# Designing a minibinder against a putative biotin carboxyl carrier protein

A loop lysine flanked by valine and leucine is the most distinctive residue of this site on a putative biotin carboxyl carrier protein from Corynebacterium. All structures and binding outcomes here are computed predictions, not experimental measurements.

Target sequence: MNKEQSNMDGKVNRMDICAPFAGVVHYHVTPGQRVEPGETLAVVEAVKLEAPVVSPVAGTVGSLDRDDFSNVDGGDRIVAITD

Starting binder, 75 residues: DEIEDVEEEFEEIIEKYEDKVNDQIAHRIEMIKKALELLKELMEDGEISKEEAEELLKQIRKFMKVLIKMIKELQ

The predicted pose of the binder on its target:
Amino acid sequence: MNKEQSNMDGKVNRMDICAPFAGVVHYHVTPGQRVEPGETLAVVEAVKLEAPVVSPVAGTVGSLDRDDFSNVDGGDRIVAITD
Amino acid sequence: DEIEDVEEEFEEIIEKYEDKVNDQIAHRIEMIKKALELLKELMEDGEISKEEAEELLKQIRKFMKVLIKMIKELQ
């Protein structure tokens, strides 16, 4: 009872979280950390633009896909949230 | 003007595909919306040059193209 966890209720086994634009990522979480919807995972900073990247779902922080304070492009995956 | 063009393009994408998004697509849509809102705030405050704004818009357009590709893979 668990095989095809289709996309029905918006629950996913893994949610890939992406940067909104090019900038420098600063993580506010660590792998294994439990988060709730809306909780800040990272901030992406470009010029004078800072965008908090929040989790859209509850779950556990997976591995961090980028080095802290490294450059990312818009749409790059920066972290995943698993249930 | 240029940001308005991007906003119109994005709204057309959202309207066309809104009923076909999953949680992954919805997250990317929200991130693009956030980027546009923040860029507009910087331009209104005069904190960002025209050249800097154009570069950020190019990054947002790139993100939108990736989003469209993901949506088409769900079709």

The binder meets the target through helices 2 and 3. Each mutant is built on and compared with the template, the best design so far.

## 1. L to I at position 39

Binder L39, in helix 2, has no steady target contact. The mutant ranks worse and is dropped. It cannot be placed confidently on the target, perhaps because beta-branched isoleucine suits the helix less well.

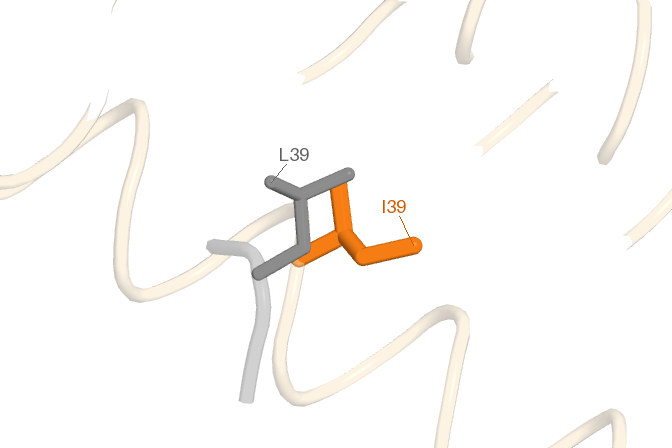
L to I at position 39, with no target residue near enough to draw; close-ups show old side chains in gray, new ones in orange and target residues in blue. These views use one predicted model apiece and draw its polar contacts as dashes; the discussion ignores those that don't recur across predictions.

## 2. F to L at position 63

Binder F63, in helix 3, rests on target P20, G74 and G75. Computed binding goes down, and F63 stays. The mutant has no reliable pose. Glycines leave backbone exposed, which a flat ring probably covers better than leucine.

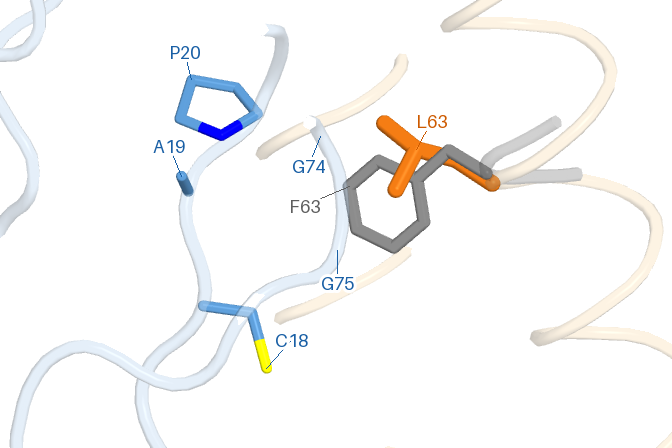
F to L at position 63, beside target P20, G74 and G75.

## 3. H to G at position 27, F to D at position 63

Binder H27, in helix 2, touches target I17 and hydrogen-bonds to the backbone of C18, while binder F63 covers the proline and glycines. The pair is strongly disfavored by the calculation and discarded. No dependable pose emerges. Losing either ring could be responsible, as could putting a charge on a nonpolar patch.

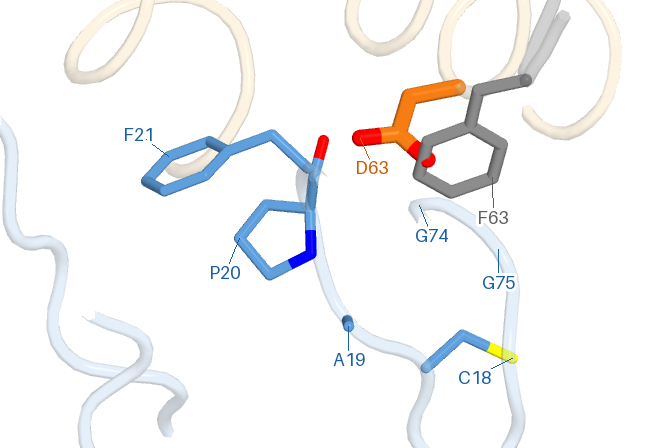
F to D at position 63, near target P20, G74 and G75.

## 4. Q to G at position 59

Binder Q59, in helix 3, lies against target A22. The modelled interface improves, making this the template. Glycine has no steady contact, and binder R28 loses its hydrogen bond to the backbone of target G75. These losses do not explain the gain, though a smaller residue may let the helix settle closer.

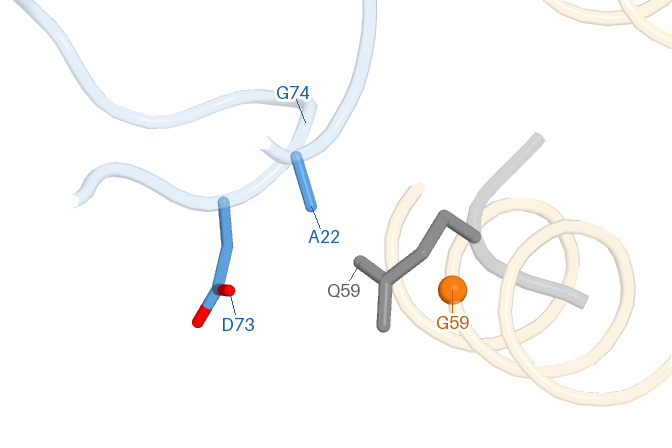
Q to G at position 59, near target A22, D73 and G74.

## 5. I to V at position 14, D to L at position 23, E to Q at position 55

Binder D23, in helix 2, touches target M15; binder I14 (helix 1) and E55 (helix 3) make no steady target contact. The mutant ranks better, and all three mutations carry forward. L23 still meets M15, while the other two remain off the interface. Leucine is a plausible nonpolar partner for methionine, but its contribution is not isolated.

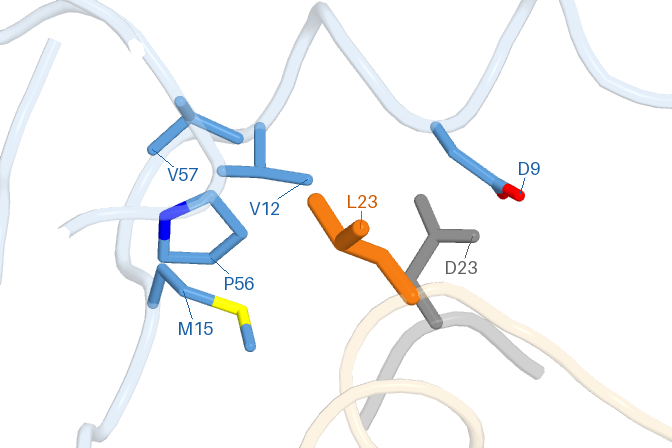
D to L at position 23, near target M15, P56 and V57.

## 6. F to Y at position 63

In this template, binder F63 contacts target C18, P20, G74 and G75. The modelled interface deteriorates, so phenylalanine is retained. Tyrosine hydrogen-bonds to the backbone of target A19, and binder R28 regains its bond to G75, but binder positions 31 and 63 both lose target C18. Accommodating the hydroxyl may cost more than the new bonds return.

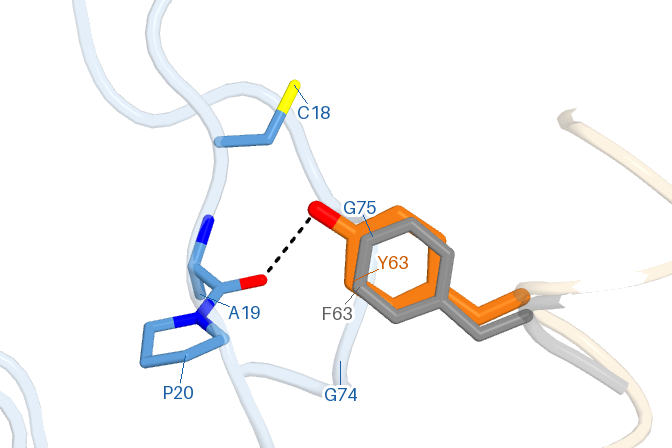
F to Y at position 63, among target C18, A19, P20, G74 and G75.

## 7. H to F at position 27

Binder H27 sits against target M15 and I17 and bonds to the backbone of C18. Computed binding falls sharply, and the mutant is rejected. Its placement is uncertain. Phenylalanine is aromatic but lacks histidine's hydrogen-bonding nitrogens, which probably matter here.

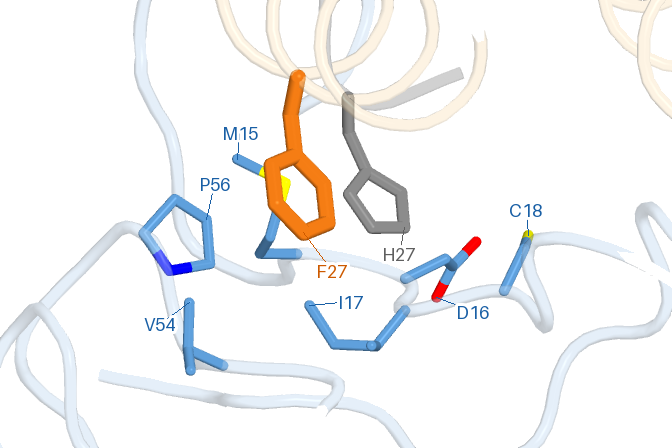
H to F at position 27, near target M15, I17 and C18.

## 8. L to D at position 38

Binder L38, in helix 2, touches target F21 and L49. The calculation favors the mutant, which becomes the template. D38 keeps only L49, and the pose shifts. Binder H27 leaves target M15, I17 and C18 for P56, binder M31 reaches target V53, and binder E52 forms a salt bridge with target K48. The gain probably reflects this repositioning, since aspartate is an unlikely partner for leucine.

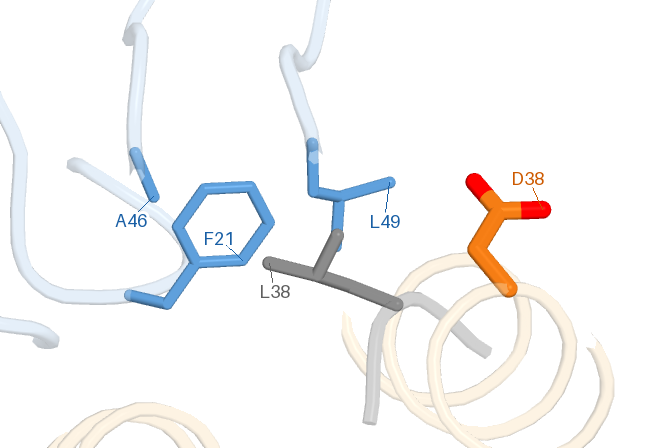
L to D at position 38, near target F21, A46 and L49.

## 9. E to Y at position 47

Binder E47, in the loop between helices 2 and 3, hydrogen-bonds through its backbone to target K48. Computed binding is essentially unchanged, and the template stays. Tyrosine keeps the bond, as expected for a main-chain contact.

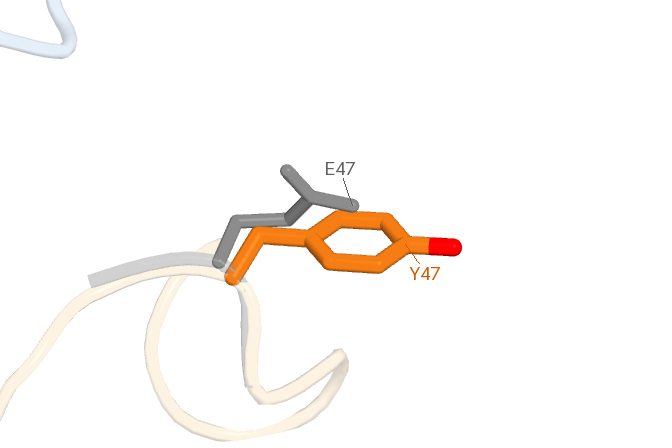
E to Y at position 47, with no target residue near enough to draw.

## 10. H to I at position 27

Binder H27 now lies against target V54 and P56 and bonds to the backbone of V54. The mutant ranks far worse and is set aside. No trustworthy pose is found, suggesting that nonpolar bulk cannot replace the hydrogen bond in this arrangement either.

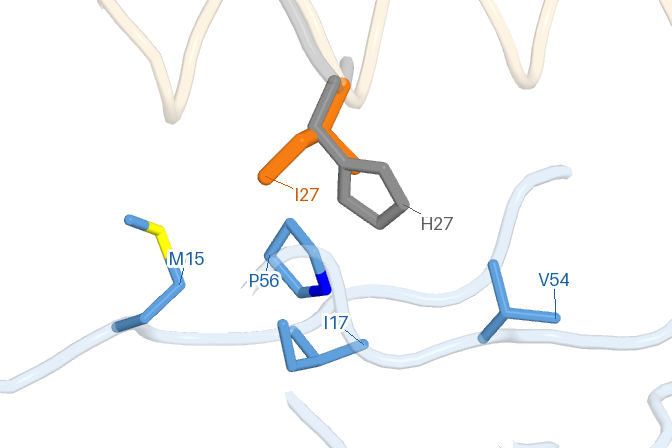
H to I at position 27, near target V54 and P56.

## 11. E to P at position 47, I to F at position 48

In the binder's loop, E47 makes the backbone bond to target K48, and I48 only grazes that lysine. The modelled interface deteriorates severely; neither mutation is kept. The binder's position becomes uncertain. Proline restricts the backbone and lacks an amide hydrogen, while phenylalanine adds bulk, so either could upset the loop.

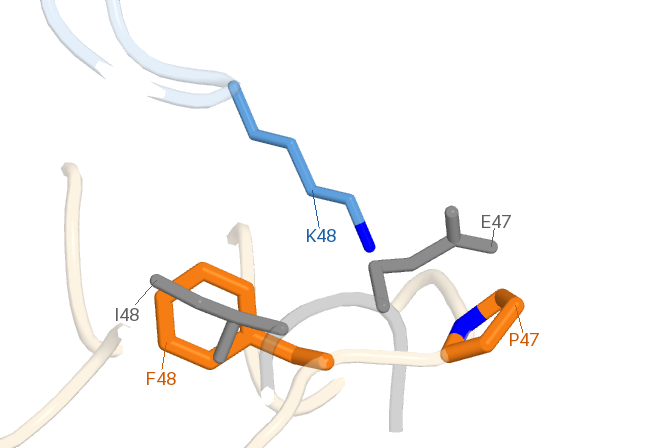
E to P at position 47 and I to F at position 48, beside target K48.

## 12. Q to E at position 24

Binder Q24, in helix 2, touches target M15 and bonds to the backbone of D16. Computed binding goes up, and this mutant becomes the template. Glutamate keeps both interactions, and binder L56 gains target A46. A carboxylate may accept the backbone hydrogen bond more strongly, outweighing the like charge of nearby D16.

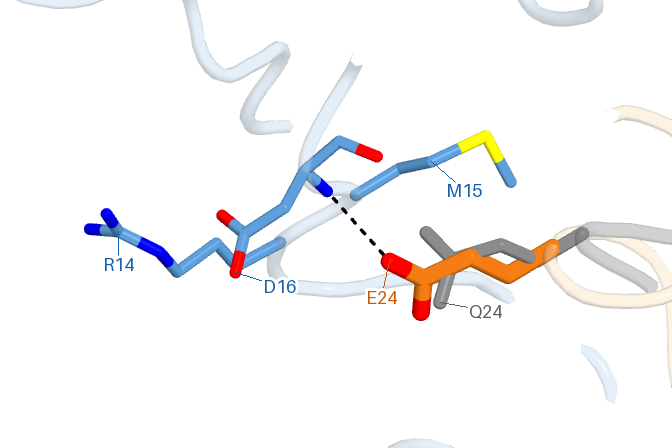
Q to E at position 24, beside target R14, M15 and D16.

## 13. E to K at position 47, M to K at position 70

Binder E47 holds target K48 through its backbone, while binder M70, in helix 3, has no steady target contact. The pair is favored by the calculation and carried forward. K47 preserves the bond, K70 stays off the interface, and binder M31 loses target P20. The contacts offer no explanation, though making the acidic binder less negative may suit this acidic target.

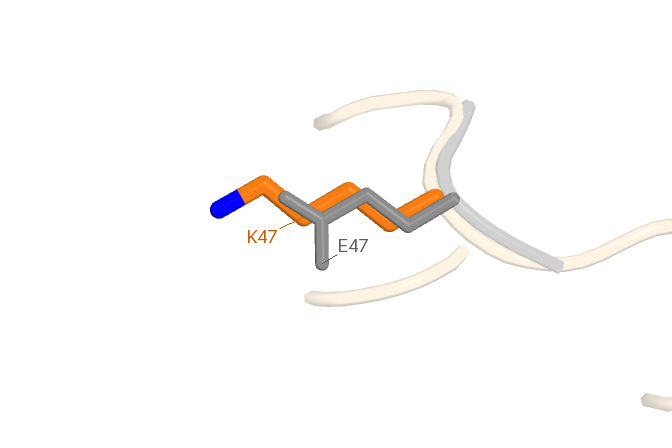
E to K at position 47, with no target residue near enough to draw.

## 14. H to F at position 27, D to L at position 38

Binder H27 bonds to the backbone of target V54 and touches V54 and P56; binder D38 touches target L49. The mutant ranks far worse, leaving the template in place. F27 contacts target I17, V54 and P56 without the hydrogen bond, L38 keeps L49, and binder M31 gains target P20 and V53. The missing bond is a likely cause, but restoring leucine may also contribute.

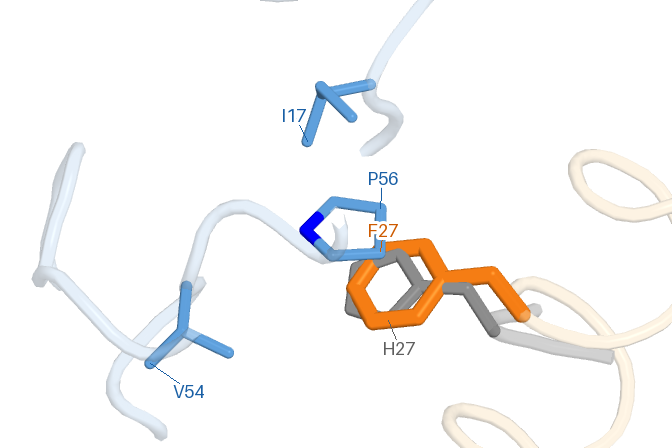
H to F at position 27, against target I17, V54 and P56.

## 15. F to Y at position 63

Binder F63 still covers target C18, P20, G74 and G75. Computed binding drops steeply, and the mutation is not adopted. Tyrosine keeps these contacts and adds target A19, while binder M31 gains target P20 and V53. However, binder H27 loses target V54, hydrogen bond included. The hydroxyl again appears to disturb the fit elsewhere.

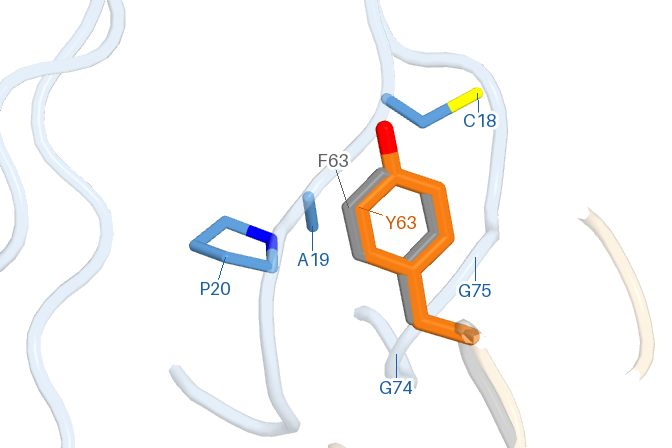
F to Y at position 63, against target C18, A19, P20, G74 and G75.

## 16. I to T at position 3

Binder I3, in helix 1, makes no steady target contact. The calculation disfavors the mutant, and isoleucine stays. Threonine is also off the interface, yet binder L23 loses target M15 and V57. The effect is presumably indirect, perhaps through looser packing between the binder's helices.

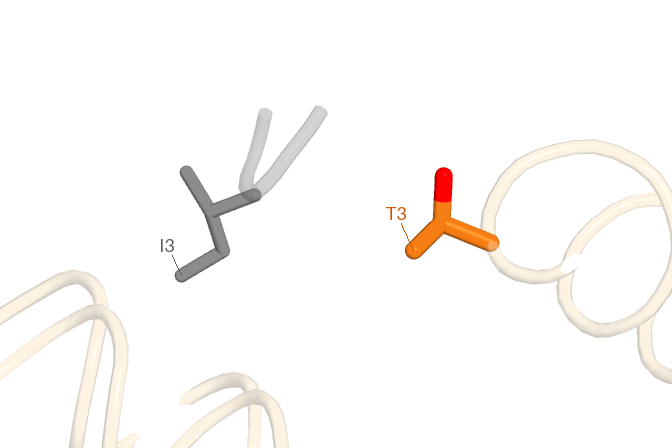
I to T at position 3, with the old binder laid onto the new pose and no target residue near enough to draw.

## The final design and what the target wants

The best design is mutant 13, which ranks far better than the start and has a confidently predicted interface. It carries V14, L23, E24, D38, K47, Q55, G59 and K70.

Final sequence: DEIEDVEEEFEEIVEKYEDKVNLEIAHRIEMIKKALEDLKELMEDGKISKEEAEQLLKGIRKFMKVLIKKIKELQ

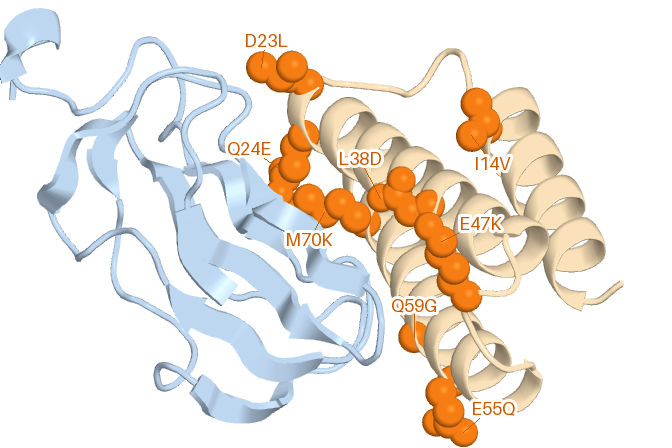
The final complex, with the target in pale blue, the binder in pale orange and side chains that differ from the start as orange spheres.

The predictions favor histidine at binder position 27, bonding to the backbone of target V54, and phenylalanine at 63, covering target C18, P20, G74 and G75. They also favor glutamate at 24 for the backbone of target D16, aspartate over leucine at 38, and glycine over glutamine at 59.

Nonpolar contacts support the modelled interface: binder L23 meets target M15 and V57, while binder A35, L42 and L56 cover the target's F21 and L49 patch. Salt bridges join binder E52 to target K48 and binder K62 to target D73, though neither was tested by mutation. Binder position 47 holds target K48 through its backbone and accepts varied side chains.

The predictions argue against nonpolar replacements at binder position 27, smaller or hydroxylated side chains at 63, and proline at 47 combined with phenylalanine at 48. Even away from the interface, they favor keeping binder I3 and L39.